The target is a DUF2750 domain-containing protein from Alteromonadales.

Target sequence: MSELTEKQIAAIDSMSDQVRFDHLLKNIKQQQSVWTLANDSGCLLIDTGEEQCLLLFSHEQLAAYWGAQEHQEFQPLEIQLSVFTEKWLPGMANDGFYLACQPNLQGEAFVESPTEFAASFI

Starting nanobody, numbered sequentially along its chain: QLQLVESGGGLVQAGGSMRLSCAASGSLLSPDQGWHRQAPGKQRELVAAIVFSETNYDDSVKGRFTISRDNTKNTVYLQMNSLKVEDTAVYYCARRKPDGDDSYYWGQGTQVTVSS

In silico complex, binder last:
Amino acid sequence: MSELTEKQIAAIDSMSDQVRFDHLLKNIKQQQSVWTLANDSGCLLIDTGEEQCLLLFSHEQLAAYWGAQEHQEFQPLEIQLSVFTEKWLPGMANDGFYLACQPNLQGEAFVESPTEFAASFI
Amino acid sequence: QLQLVESGGGLVQAGGSMRLSCAASGSLLSPDQGWHRQAPGKQRELVAAIVFSETNYDDSVKGRFTISRDNTKNTVYLQMNSLKVEDTAVYYCARRKPDGDDSYYWGQGTQVTVSS
């Protein structure tokens, strides 16, 4: 649960966007935390052309593998789920940011608004 | 690398208004941003902060100063009204580092001088 094998990482990477999203939700509910990428200056946002998105990962290793591709100056950052849902999501909704949920290594992800994402935890 | 650049400072008469801007390079989310100031011979002190969706102000500036931000420009503002000579200081924008109880990342500062 806390650590993934290489085989498990490859299996997650091969999933569809919707299945990776469902996997993300299941894991972050169980572990009560979520991972993103950050450096000393802030958290990485990826521009999808229409939205600026915070990246969400279920596991540190997934965040690290993703970041190592093209964002080596960023490190995994763990956020407690209660802090994420109570503070980050409302703040992001006010700011017009979105979420890219469990992206694969090609950068594909289910994109969701903070308000709709928060509804998953009511 | 993130760079924070303050602008808008200068000389103003007491009772006047001034707007400071702090532009950041890069596409980064930082929930905790603010303005601090340092008067001659004093420690740097918080003036105003945005923390997630909440704003906080030092008591000495409440009702006179307003902090805001514009995500499309990655810029934080400080609107300063009813300025007093006591507001004279170097003003710094800051972003709190995201890994918990760490220090802030600072701009170079902009001088605000309020004359009587």

Every structure and binding outcome here is a prediction from a modeled interface, not a measurement.

## Step 1: D99N

The binder bearing D99N, in CDR3, is predicted to outperform the starting design. The original aspartate sits near the target's D40, placing like charges together. Asparagine has a similar shape but is neutral, and it only grazes target L77, so the benefit probably comes from relieving repulsion. The binder's P98 also gains contact with target A38. This variant becomes the working design.

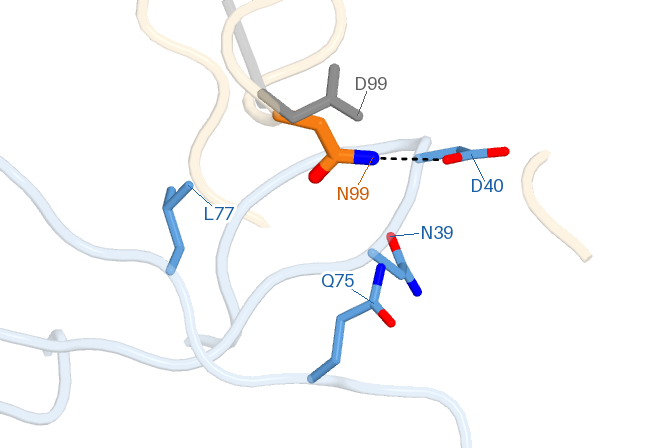
D99N, with the old side chain in gray, the new one in orange, and target N39, D40, Q75 and L77 in blue. The close-ups each come from a single predicted structure, whose polar contacts are dashed; some don't hold up in repeat predictions, and the text doesn't count them.

## Step 2: S30T

With S30T in place in CDR1, the target is predicted to be engaged about as well as by the working design. Serine brushes target S41, and threonine adds only a light touch on G42. Elsewhere, binder Y105 gains contact with target S41, while binder K97 and P98 lose packing along target A38 to D40. Serine stays.

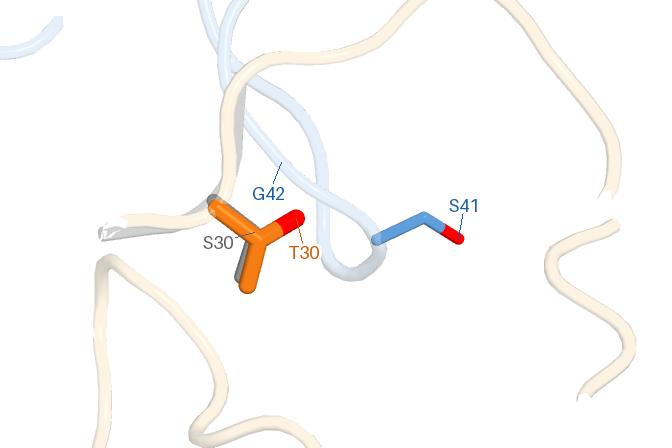
S30T beside target S41 and G42.

## Step 3: L29Y

Following L29Y, in CDR1, the binder is expected to hold the target more tightly. Both residues form a backbone hydrogen bond with the target's strand residue C43 and nestle among its L45, W88, M92 and F97. The partners are unchanged, but the larger aromatic side chain plausibly fills this hydrophobic pocket better. L29Y joins the working design.

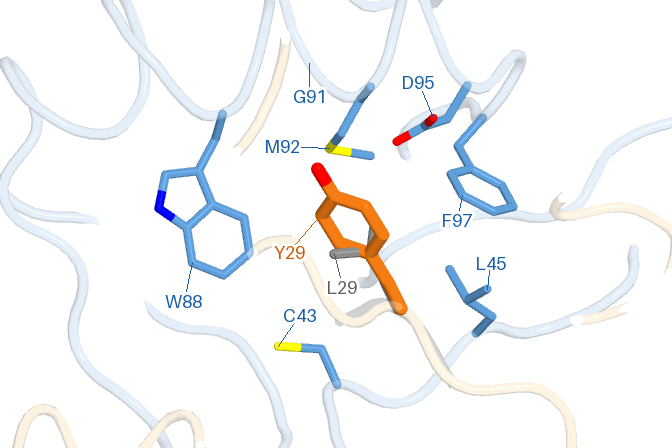
L29Y among target C43, L45, W88, M92 and F97.

## Step 4: P31M

The binder bearing P31M, in CDR1, is predicted to underperform the working design. Either side chain rests against target W88, so the contacts do not explain the loss. Proline restricts the backbone and may help hold the loop in shape, which flexible methionine would do less well. Proline stays.

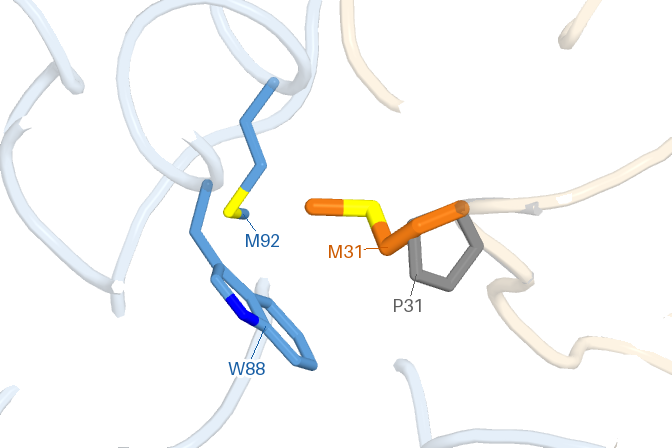
P31M next to target W88 and M92.

## Step 5: L28I

With L28I in CDR1, modeled engagement of the target is about as good as the working design's. Isoleucine lies against target S41, G42 and F74, just as leucine does. This surface seems indifferent to where the side chain branches, and leucine is retained.

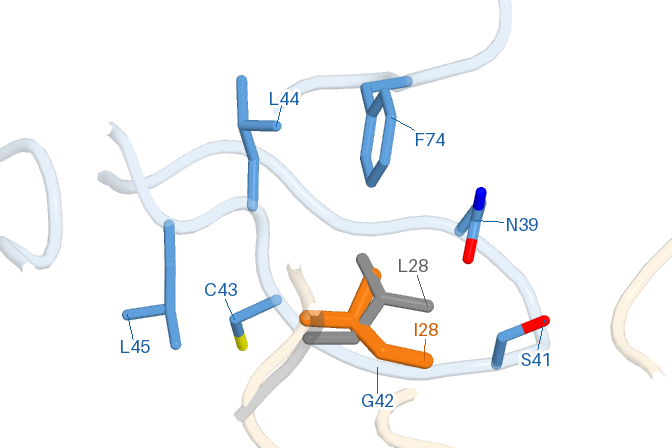
L28I with target residues including S41, G42 and F74.

## Step 6: N56Y

Following N56Y, in CDR2, predicted binding is about as tight as before. Neither residue makes lasting contact with the target, so the added ring presumably has nothing to work against. The substitution is not carried forward.

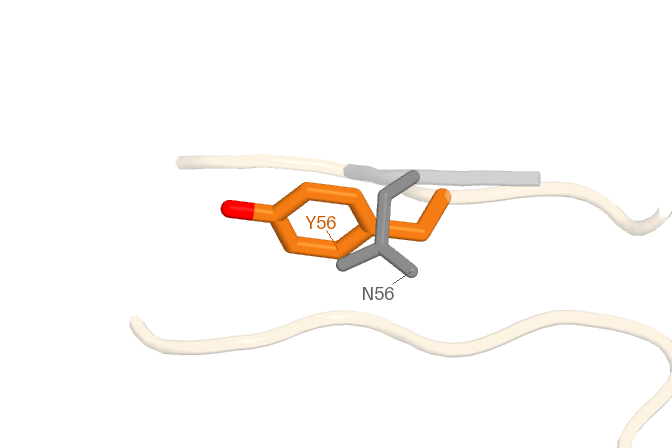
N56Y, with no target residue near enough to be drawn.

## Step 7: L28T

The binder bearing L28T is predicted to perform like the working design. Threonine hydrogen-bonds to target S41 and sits against G42, C43 and F74. Binder R95 also gains a hydrogen bond to the target's S41 backbone, and binder K97 a salt bridge with target D40. These bonds may merely repay the cost of stripping water from the polar groups involved. Leucine remains.

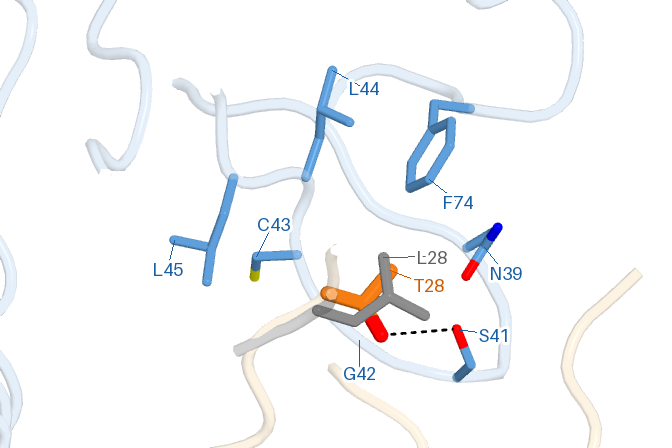
L28T near target S41, G42, C43 and F74.

## Step 8: Y29P

With Y29P in place, predicted engagement is far worse than the working design's. The variant has no reliably modeled binding position, so its contacts cannot be read. Proline lacks both the aromatic ring and a backbone amide hydrogen, which could compromise pocket filling and the pairing with target C43 at once. Tyrosine stays.

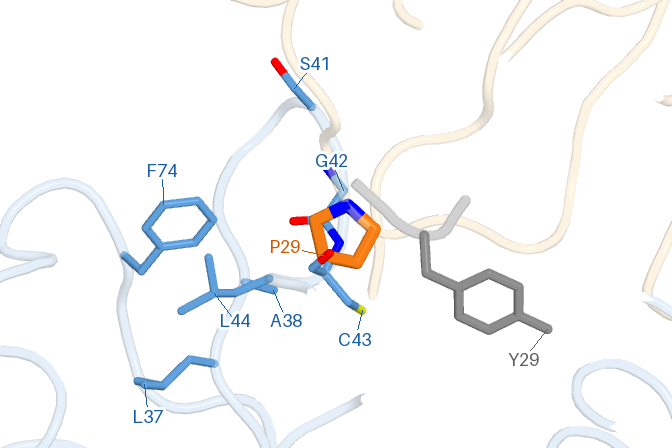
Y29P laid onto the earlier design's pose, near target G42, C43 and L44.

## Step 9: F52M

Following F52M, in CDR2, the binder is expected to bind far less tightly. Phenylalanine lies against the target's helical K87 and W88, whereas the methionine variant cannot be placed with confidence. A flat, rigid ring suits both tryptophan and the hydrocarbon stem of lysine, and hydrophobicity alone apparently cannot replace it. Phenylalanine is retained.

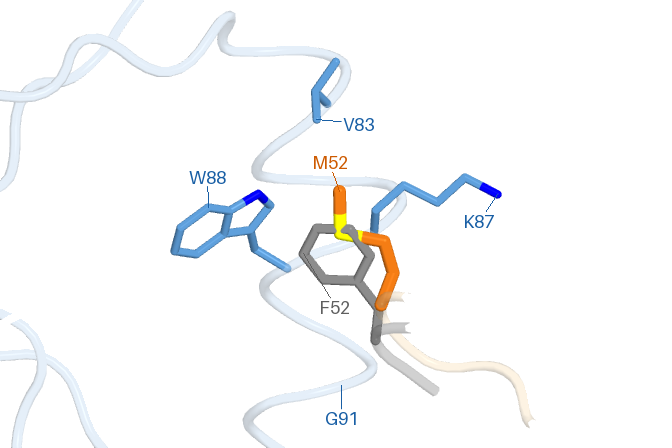
F52M with target V83, K87, W88 and G91.

## Step 10: Y29F

The binder bearing Y29F is predicted to fall far short of the working design. Phenylalanine keeps the backbone bond to target C43 and the same pocket partners. However, packing is lost between binder P31, K97 and P98 and target W88, D40 and A38, respectively, while binder Y105 gains target D40 and S41. The tyrosine hydroxyl may influence how the whole binder seats, though the local contacts do not show how. Tyrosine remains.

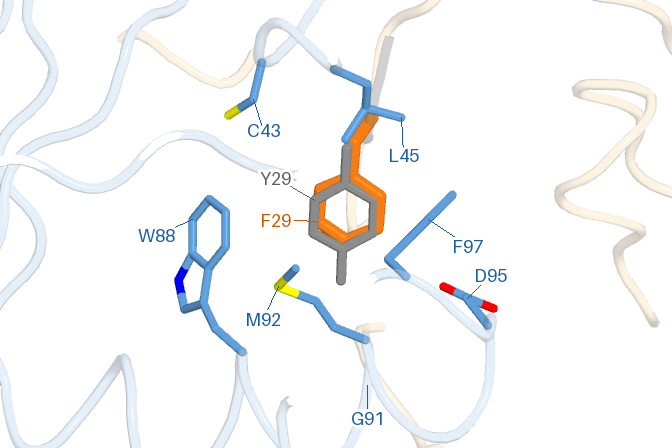
Y29F among target L45, W88, M92, D95 and F97.

## Step 11: L28V

With L28V in place, the target is engaged about equally well in the prediction. Valine preserves leucine's contacts with target S41, G42 and F74 and adds C43. Together with isoleucine and threonine, this suggests a position that tolerates modest changes in size and polarity. The working design keeps leucine.

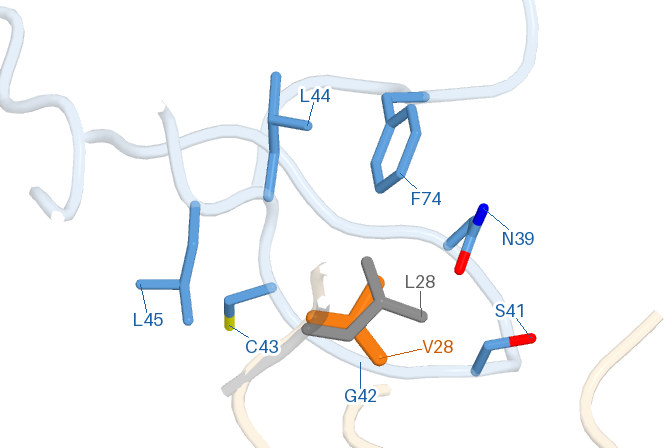
L28V beside target S41, G42, C43 and F74.

## Step 12: P98D

Following P98D, in CDR3, predicted binding is much weaker. Proline fits against target A38, D40 and G42, while aspartate only skims D40 and L77. The likely costs are lost packing and a negative charge near target D40, much like the one removed in step 1. The substitution is dropped.

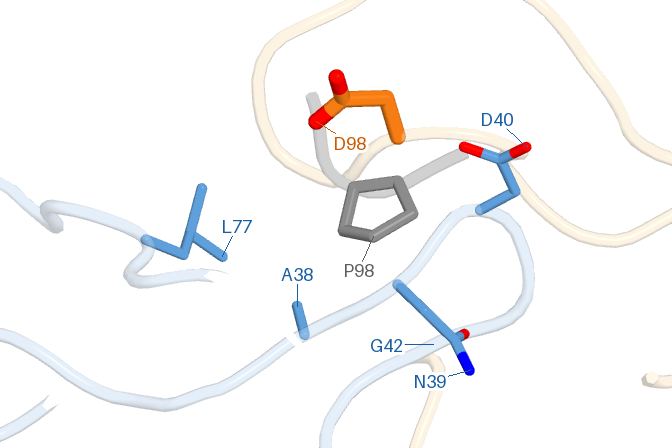
P98D near target A38, D40, G42 and L77.

## Step 13: P98I

The binder bearing P98I is predicted to outperform the working design. Isoleucine gives up proline's contact with target A38, keeps D40 and G42, and reaches the hydrophobic L77. It also forms a backbone hydrogen bond with target D40, plausibly through the amide hydrogen that proline lacks. Nearby, binder Y105 settles against target D40 and S41 as binder K97 loses its packing on D40. P98I is carried forward.

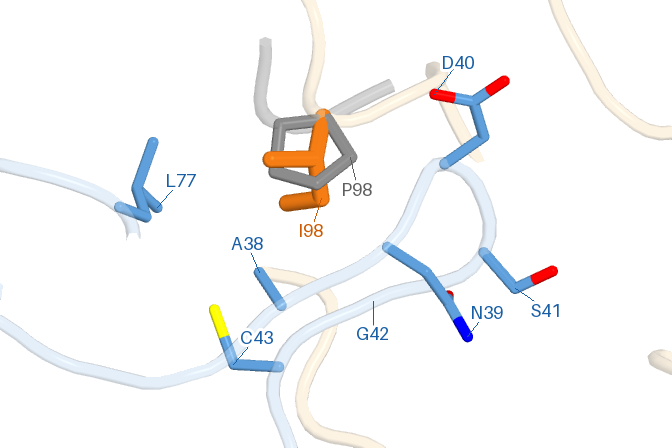
P98I with target A38, D40, S41, G42 and L77.

## Step 14: P31V

With P31V in place, modeled engagement is worse than the new working design's. Valine still touches target W88. Binder Y29 gains a hydrogen bond to target D95, but binder S53 loses its contact with target P90. Since methionine also falls short here, proline's shaping of the loop is a reasonable explanation, and proline stays.

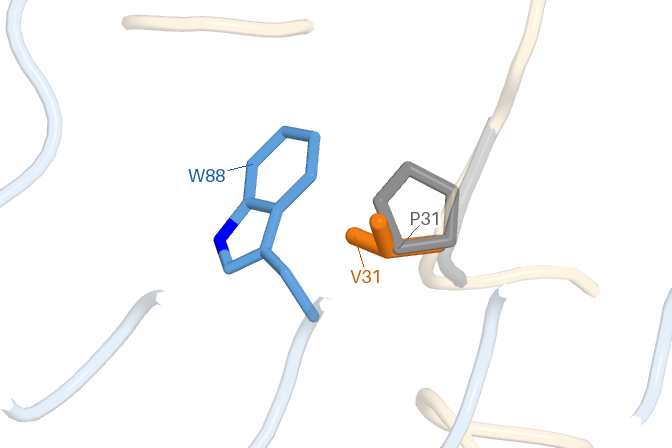
P31V next to target W88.

## Step 15: S53G

Following S53G, in CDR2, the binder is expected to hold the target far more weakly. Serine rests on target P90, while glycine has only glancing contact with G91 and N94. Removing the side chain takes away that support and may also loosen the loop carrying the binder's F52. Serine is retained.

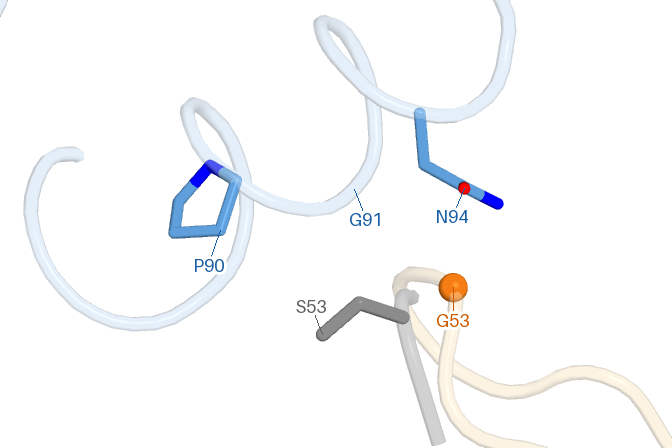
S53G beside target P90, G91 and N94.

## Step 16: Y29W

The binder bearing Y29W is predicted to underperform the working design. Tryptophan keeps tyrosine's contacts, adds target G91 and hydrogen-bonds to target D95, so the contacts alone do not account for the decline. The bulkier ring may fit the pocket only with some strain. Tyrosine stays.

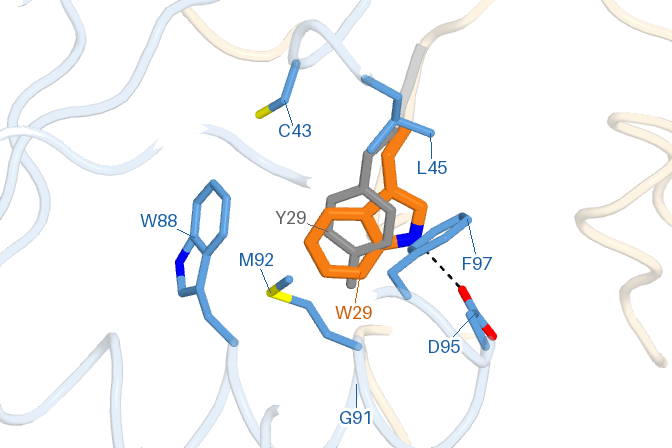
Y29W among target L45, W88, G91, M92, D95 and F97.

## Step 17: Y29V

With Y29V in place, predicted engagement is far poorer than the working design's. No dependable binding arrangement emerges. Valine is probably too short to span the target's L45, W88, M92 and F97 as tyrosine does, and the substitution is not kept.

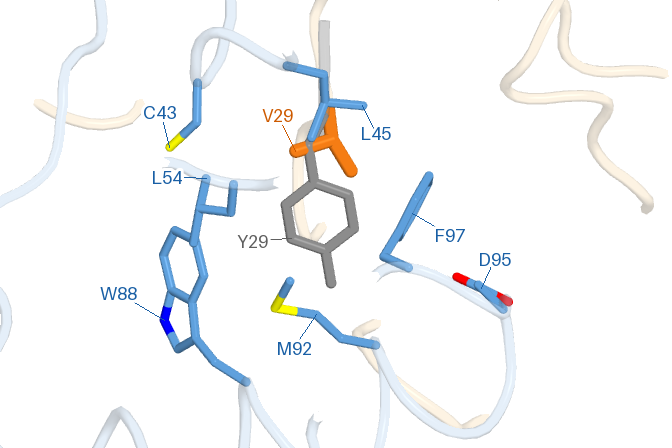
Y29V with target C43, L45, W88, M92 and F97.

## What the predictions favor

The best design overall carries L29Y, P98I and D99N. It is predicted to bind far better than the starting nanobody, with a confidently modeled interface.

Final sequence: QLQLVESGGGLVQAGGSMRLSCAASGSLYSPDQGWHRQAPGKQRELVAAIVFSETNYDDSVKGRFTISRDNTKNTVYLQMNSLKVEDTAVYYCARRKINGDDSYYWGQGTQVTVSS

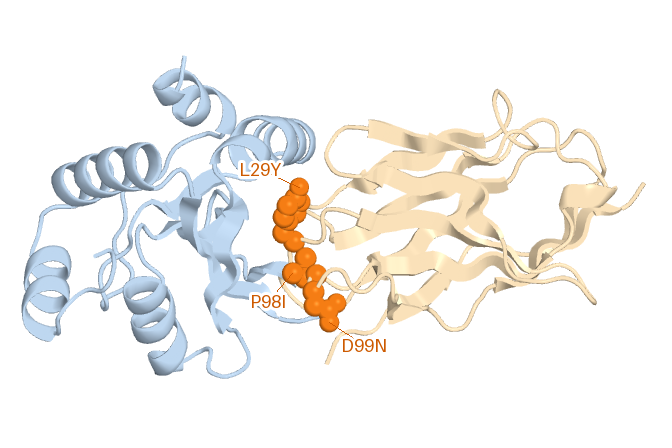
The final complex, with the target in pale blue, the binder in pale orange, and side chains that differ from the start as orange spheres.

The predictions favor a binder that pairs backbone to backbone with the target, through binder S27, Y29 and I98 and target L45, C43 and D40, respectively. At binder position 29, tyrosine suits the hydrophobic pocket best of the residues tried. Leucine and tryptophan do worse, and phenylalanine, valine and proline far worse.

Along the target's helical K87, W88 and P90, the models favor keeping the binder's rigid P31, aromatic F52 and small S53. Framework residues R69 and N71 of the binder make polar bonds to target D95, although no step tests them. Near target D40, the preference is for hydrophobic isoleucine at binder position 98 and neutral asparagine at 99, which hydrogen-bonds to D40 in the final model.

Binder positions 28, 30 and 56 accept the substitutions tried without predicted gain. The changes to avoid, on these predictions, are negative charge at 98 or 99, replacement of Y29 or P31, loss of the ring at 52, and glycine at 53.